Mutating a nanobody against an IS66 transposase domain

The starting design is a 118-residue nanobody that lays its three CDRs and part of its framework against a largely hydrophobic surface of helices and loops. Its target is a transposase IS66 C-terminal domain-containing protein from the Bacillus cereus group, possibly just one domain of it. All structures here are computed, so read every effect on binding as a prediction, not a measurement.

Target sequence: MFSNTPRGARGSAIMYSVVETAKENNLSPYHYLLYLFETLPNIDLNNKEEIDKVLPWSTELPPRCRLPKKVK

Starting nanobody: EVQLVESGGGLVQPGRSLTLSCAASGFTSSKYVMGWYRQAPGKQRELVAAIDSGITVYADSVKGRFTISRDNAKNSIYLQMNSLRPEDTALYYCAAMRLSYDDITAYWGQGTQVTVSS

The two are predicted to dock like this:
Amino acid sequence: MFSNTPRGARGSAIMYSVVETAKENNLSPYHYLLYLFETLPNIDLNNKEEIDKVLPWSTELPPRCRLPKKVK
Amino acid sequence: EVQLVESGGGLVQPGRSLTLSCAASGFTSSKYVMGWYRQAPGKQRELVAAIDSGITVYADSVKGRFTISRDNAKNSIYLQMNSLRPEDTALYYCAAMRLSYDDITAYWGQGTQVTVSS
Repeated sequence: MFSNTPRGARGSAIMYSVVETAKENNLSPYHYLLYLFETLPNIDLNNKEEIDKVLPWSTELPPRCRLPKKVK
Repeated sequence: EVQLVESGGGLVQPGRSLTLSCAASGFTSSKYVMGWYRQAPGKQRELVAAIDSGITVYADSVKGRFTISRDNAKNSIYLQMNSLRPEDTALYYCAAMRLSYDDITAYWGQGTQVTVSS
């Protein structure tokens, strides 16, 4: 059971901007916002597994949400 | 106590326009992604439009005909619906969503009925 997740590093509970969080996770803000809102009515918000699948760091997001990797 | 109150629905003929309004109270709507959904009889609830930080998204079926907007001073969002078709007949809901670290919070209004019929 692998449990290395981002939520283990939380300091305080704060609201996240969807647009800014998408950028931080190398996602297109437009396509992520569209996907998230298209999916929202079908998500059981009491079911953590369903929520985890649509969070910005999920590996299960549609490919169109992802931006190409950037090299510094 | 969070409330989302929709208004502006009604019965209209095809090709006409309506403007829906959603007034938010109990929270600052500019901190949320705001949107409109609709549900027709016998169908699943579907996204119509959403707005966050100046980015707008639309369902393909309404793109070019509907415009979402936000007025932060009034803590409200609007949906301008032009060139209405019978297929747009549905109960229209206002929604607010925010993302926290590992959770999603969503609020839903009660809906306003839009009926497009000749």

Numbering is sequential along each chain, not by an antibody scheme. Binder residues V33, Y37, L47, A50 and M97 surround the target's F37, and Y37 hydrogen-bonds to its backbone. CDR2 covers target V19, Y30, L33 and L34. In CDR3, L99 makes a backbone-to-backbone hydrogen bond with target Y16, while I104 rests against target L45 and I51. Each design is made from, and compared with, the best so far, called the incumbent.

1. What does L99→I in CDR3 do? It is predicted to be neutral, and the starting design remains the incumbent. Isoleucine keeps contact with target V18 and P56, trades T21 for Y32, and loses the backbone hydrogen bond to Y16. Meanwhile, binder D102 gains a salt bridge with target K48, so the gains and losses may roughly cancel.

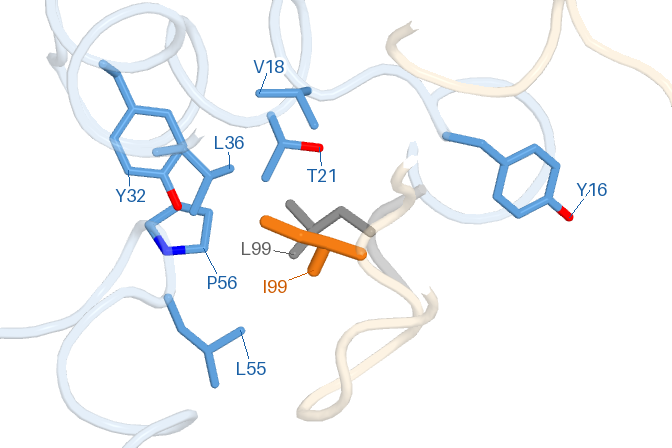
The binder's L99→I, with the old side chain in gray, the new one in orange, and target residues including Y16, V18, Y32 and P56 in blue. Only one of the repeated predictions is pictured each time, with dashes for its possible hydrogen bonds; the description keeps to bonds found in a majority of the models.

2. How does Y101→I, further along CDR3, fare? The design is expected to bind about as well as the incumbent and is set aside. Tyrosine lies against target Y16, whereas isoleucine meets target R7. The aromatic contact seems to be replaceable.

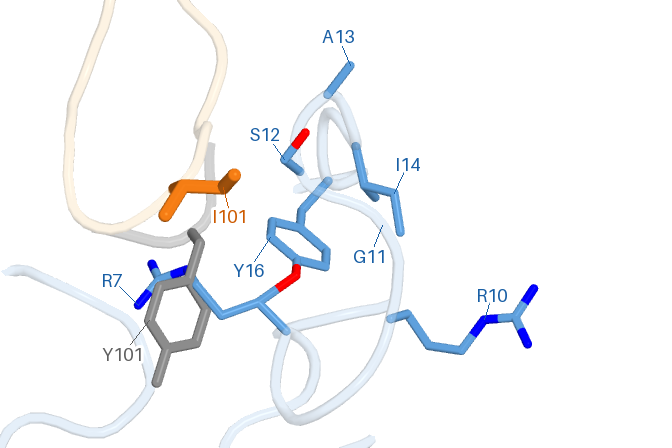
Y101→I beside target R7, R10, I14 and Y16.

3. What follows from A106→L in CDR3? This mutation is predicted to stabilize the complex and is carried forward. Alanine reaches only target L40, but leucine spans L40 and L45, and binder L99 gains further contact with target Y16. The longer side chain probably buries more hydrophobic surface, enough to offset binder R45 leaving target P41 and binder W108 leaving both L40 and P41.

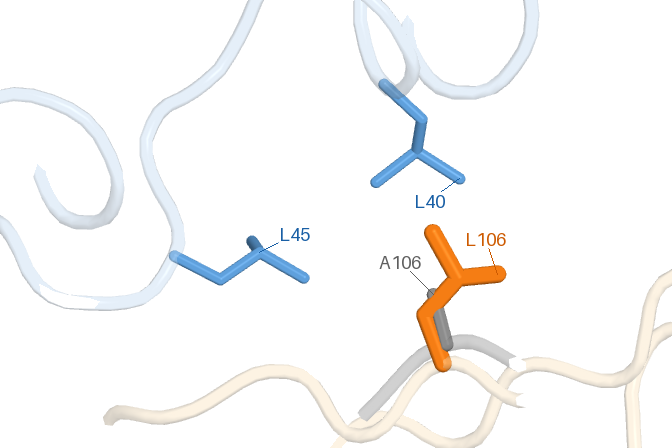
A106→L with target L40 and L45.

4. What happens with Y101→F in CDR3? The predicted effect is neutral, so the incumbent stays. Its tyrosine now lies against target R10, while phenylalanine, lacking the hydroxyl, settles against target Y16. Once again this position changes partners with little consequence.

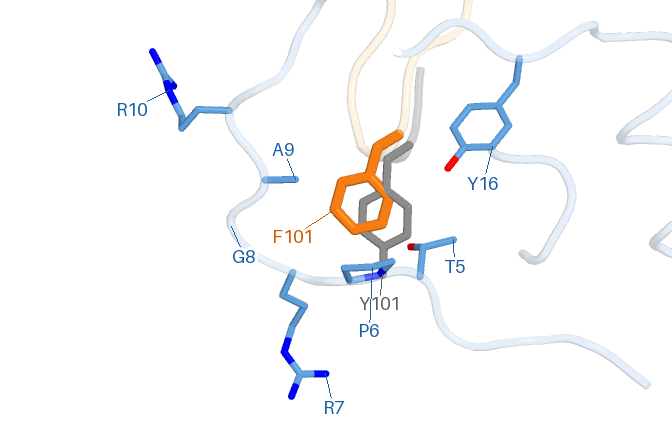
Y101→F near target R7, R10 and Y16.

5. How do Y101→F and D102→G perform together in CDR3? The design is a better predicted binder and becomes the incumbent, with both mutations. Residue 101 moves from target R10 to Y16 and W57. Residue 102 gives up its salt bridge with target K48 and, as glycine, only grazes I51, L55 and W57. Since Y101→F alone is neutral, D102→G makes the difference, at least alongside phenylalanine. Glycine may let the loop bend more comfortably, or spare it from holding a charge near hydrophobic residues.

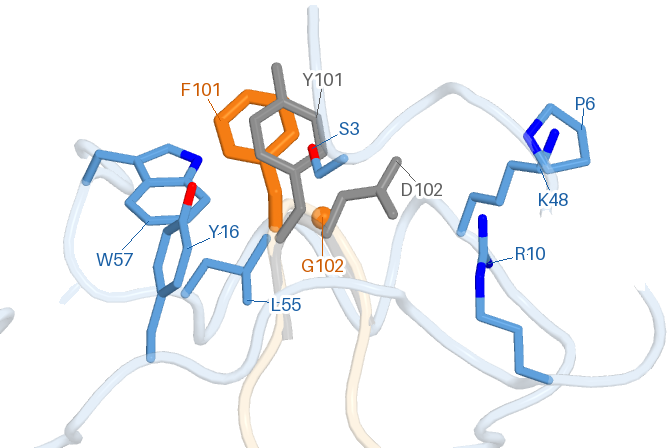
Y101→F and D102→G among target R10, Y16, K48, L55 and W57.

6. What is the effect of I104→V in CDR3? It is predicted to be deleterious and is not kept. Isoleucine fits against target L40, L45 and I51, whereas valine, one carbon smaller, hardly reaches L40 and I51. Binder L106 also loses contact with target L40. The shorter side chain appears to leave this hydrophobic patch underfilled.

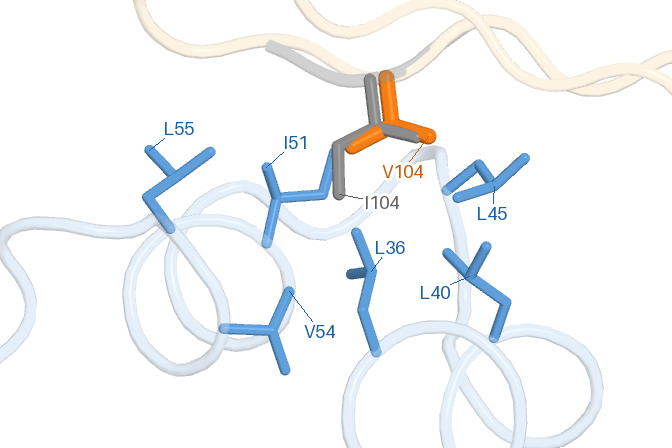
I104→V facing target L40, L45, I51 and their neighbors.

7. How does the complex respond to G35→F in CDR1? The design is expected to be a weaker binder, and the incumbent stands. Glycine only brushes target F37. Phenylalanine presses against it, but the nanobody shifts: binder V33 leaves target V18, and binder D52 and S53 leave target V19. New interactions with target S12 and I14 apparently do not compensate. The ring may need room that the original pose lacks.

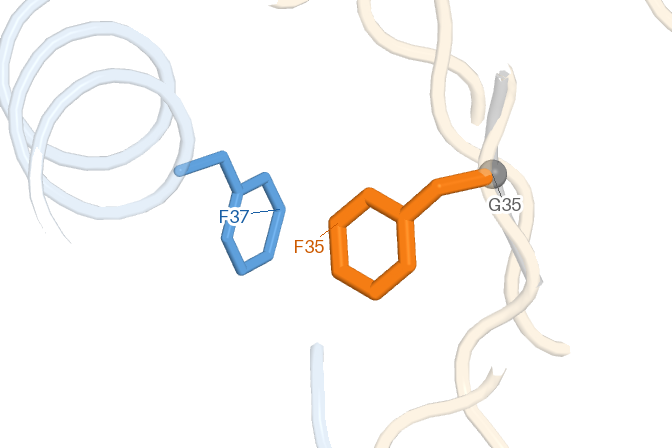
G35→F beside target F37, with the old binder laid onto the new pose.

8. What about G35→D in CDR1 with I55→F in CDR2? The pair is predicted to destabilize the complex greatly, and neither mutation is kept. Aspartate comes up against target F37, while phenylalanine adds target L33 to the existing contacts with V19, P29 and Y30. Binder M97 loses target L36 and L40, and binder S53 loses target V19, although the backbone of binder G102 gains a hydrogen bond to target K48. Burying a carboxylate beside F37 is a plausible cause, but this design cannot separate the two mutations.

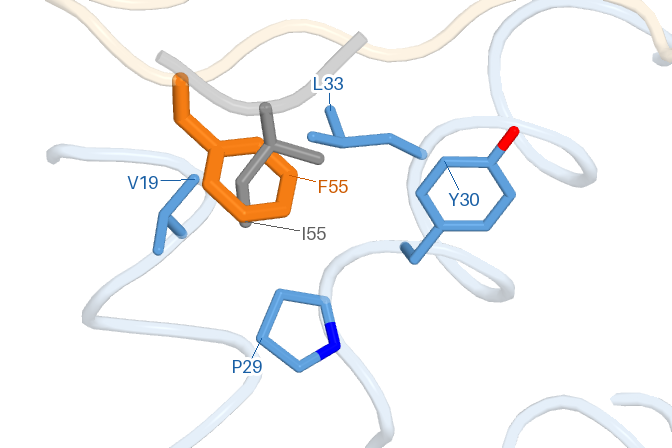
I55→F with target V19, P29, Y30 and L33.

9. Where does M97→D in CDR3 lead? It gives a far poorer predicted binder, so methionine stays. That flexible, nonpolar side chain lies along target L36, F37 and L40. Aspartate loses L36 and puts a charge against the other two, probably paying heavily to shed its water. Elsewhere, binder I104 gains target L55 and binder F101 loses target Y16.

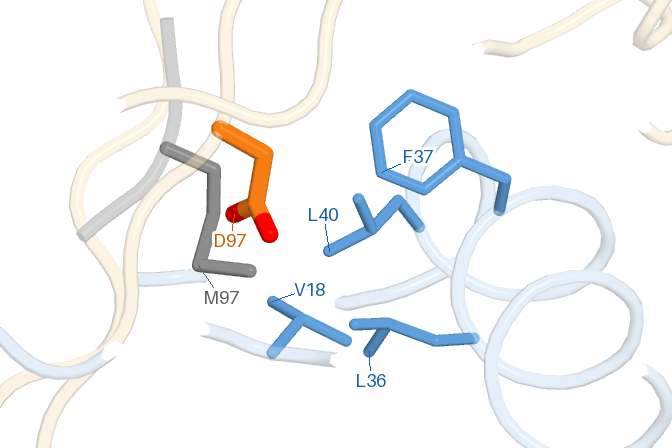
M97→D amid target V18, L36, F37 and L40.

10. How does Y58→F in CDR2 compare? Predicted binding is essentially unchanged, as is the incumbent. Either ring makes only glancing contact with target L34, which suggests that the hydroxyl has little to do at the interface.

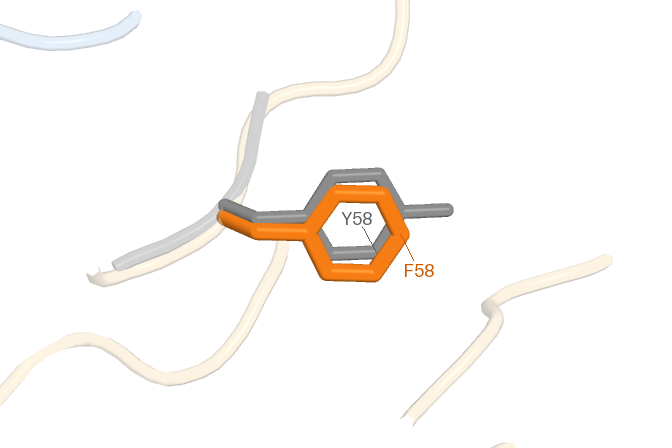
Y58→F, with no target residue close enough to be drawn.

11. What comes of R98→D with L99→Y in CDR3? Together they are predicted to be strongly deleterious, and both are dropped. Arginine leans on target M15, whereas aspartate finds no steady partner. Tyrosine retains target V18 and P56 and adds T21, but loses Y16, including the backbone hydrogen bond. Binder D52 gains target L33. Loosening the hold on the target's M15–Y16 loop may explain the result, though neither mutation can be singled out, and design 1 loses the same hydrogen bond without a net penalty.

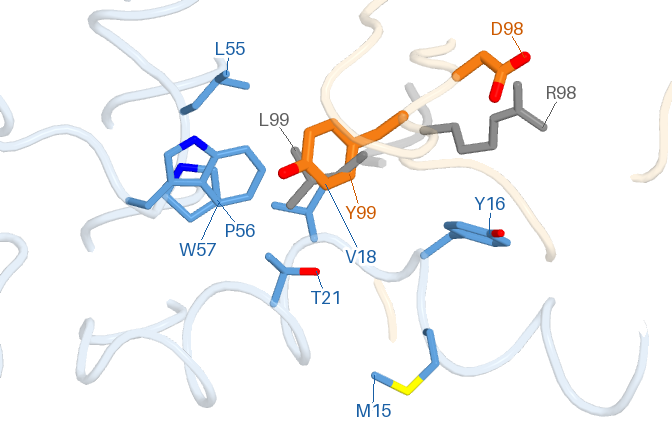
R98→D and L99→Y near target M15, Y16, V18, T21 and P56.

12. What does I104→S do in CDR3? A much weaker binder is expected, and isoleucine is retained. Serine loses target L40 and L45 and scarcely reaches I51, while binder F101 loses target Y16. New hydrogen bonds from CDR2 to target S17 and the V18 backbone do not rescue the design. Taken with the milder loss for valine, this suggests that position 104 needs both size and hydrophobicity.

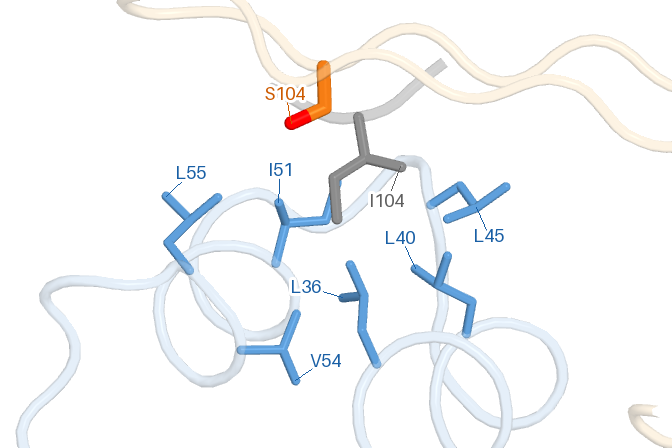
I104→S opposite target L40, L45, I51 and L55.

13. How does G35→W in CDR1 turn out? It is predicted to destabilize the complex severely and is discarded. Tryptophan contacts target F37 and L40, where glycine only skims F37, and binder R45 regains target P41. However, binder Y37 loses its hydrogen bond to the target F37 backbone, and binder I104 loses target L40 and L45. The bulky indole seems to act as a wedge, making its own contacts at the expense of others.

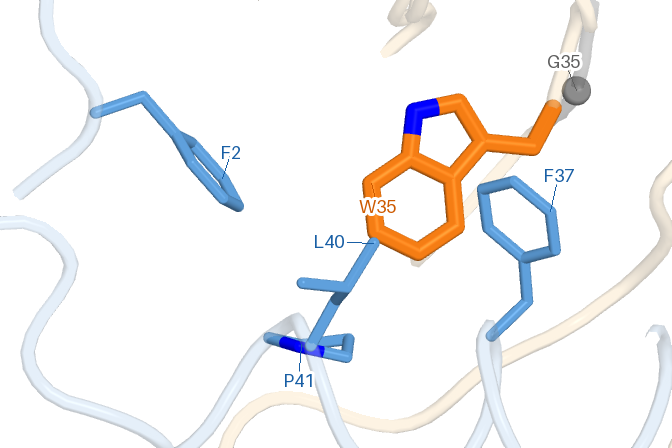
G35→W with target F2, F37, L40 and P41.

14. What is the result of F101→G in CDR3? The mutation is predicted to be neutral, and the incumbent keeps phenylalanine. Removing the ring gives up contact with target Y16 and W57, leaving only a faint touch on I14. Those aromatic contacts apparently contribute little, or added loop flexibility offsets their loss.

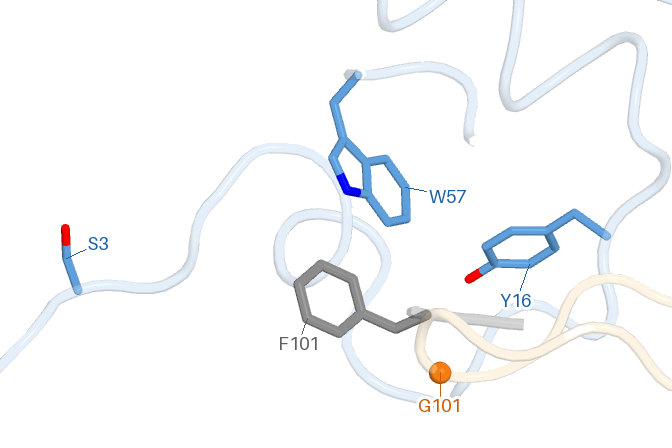
F101→G near target S3, Y16 and W57.

15. How does G35→M in CDR1 fare? This design is a much poorer predicted binder and is set aside. Methionine makes fuller contact with target F37 than glycine does, but the pose shifts. Binder V33 moves from target V18 to I14 and M15, binder D52 and S53 lose target V19, and binder Q44 meets target N42. Even a flexible hydrophobic side chain seems too large for this space.

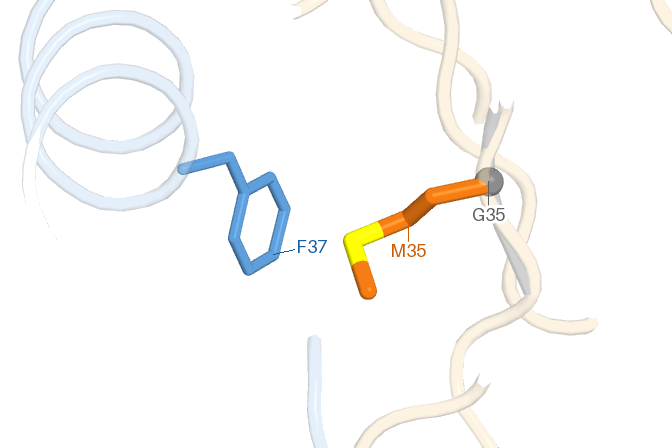
G35→M beside target F37, with the old binder superposed on the new pose.

16. What happens with V33→A in CDR1? It is predicted to be beneficial, and the design becomes the incumbent. Alanine keeps valine's contacts with target V18 and F37. Around it, binder D52 and I55 gain target L33 and binder M97 gains target V18, although binder F101 slips away from target Y16. The smaller side chain may let its neighbors settle closer to the target.

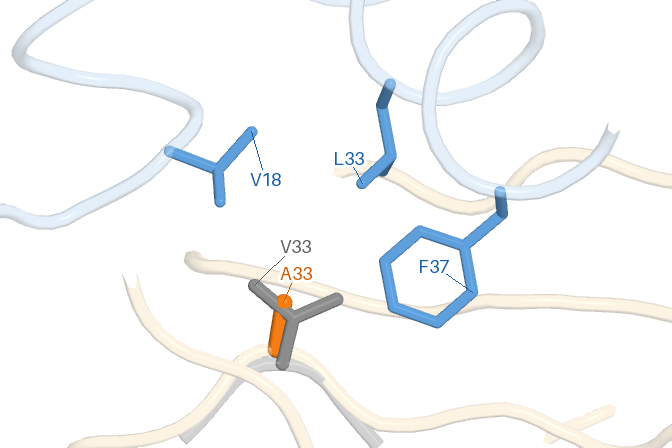
V33→A with target V18, L33 and F37.

17. What do G35→S in CDR1 and F101→S in CDR3 do together? The design is expected to be a weaker binder, and the incumbent holds. Serine 35 sits more firmly against target F37 than glycine does, and binder A33 loses target V18. Position 101 stays peripheral, exchanging light contact with target R7 and Y16 for light contact with I14 and Y16. Earlier results make G35→S the likelier cause, but it is not tested alone.

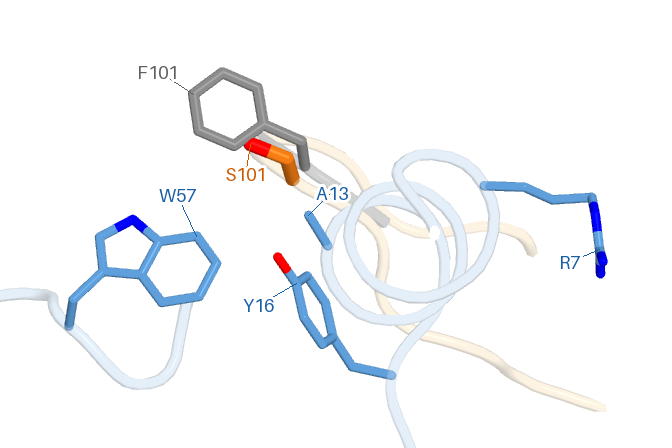
F101→S near target R7, A13, Y16 and W57.

The best overall is design 16, which carries V33→A, Y101→F, D102→G and A106→L. It is a far better predicted binder than the starting nanobody, and its interface is modeled with confidence.

Final nanobody: EVQLVESGGGLVQPGRSLTLSCAASGFTSSKYAMGWYRQAPGKQRELVAAIDSGITVYADSVKGRFTISRDNAKNSIYLQMNSLRPEDTALYYCAAMRLSFGDITLYWGQGTQVTVSS

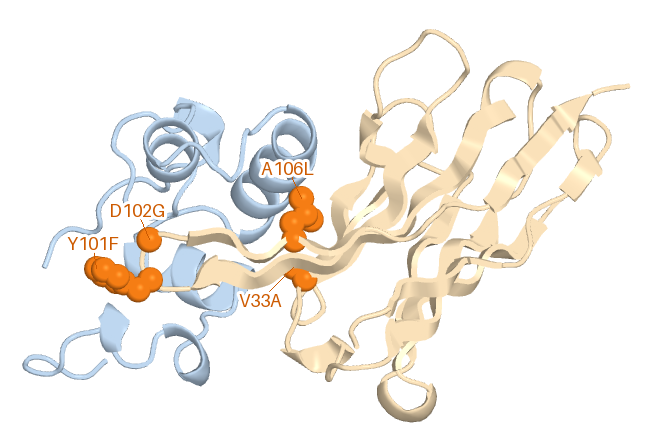
The whole final complex, with the target in pale blue, the binder in pale orange, and side chains that differ from the start as orange spheres.

The predictions favor a close, nonpolar fit around the target's F37. Binder A33, Y37, L47, A50 and M97 supply it, with Y37 also hydrogen-bonding to the target backbone. Leaving room appears important here: alanine is preferred to valine at 33, and every design that replaces G35 fares worse. Over target L40, L45 and I51, the preference is for larger aliphatic side chains, with isoleucine at binder position 104 and leucine at 106.

In CDR2, D52 and S53 provide hydrogen bonds around target S17 to V19, while I55 and V57 cover target Y30 and L33, though none is mutated alone. Binder R98 and L99 hold the target's M15–Y16 loop, and isoleucine is tolerated at 99. Binder position 101 accepts varied side chains, 58 can lose its hydroxyl, and glycine is favored over aspartate at 102 alongside F101. The predictions argue against adding a side chain at 35, placing aspartate at 97, shrinking 104 or making it polar, and combining R98→D with L99→Y.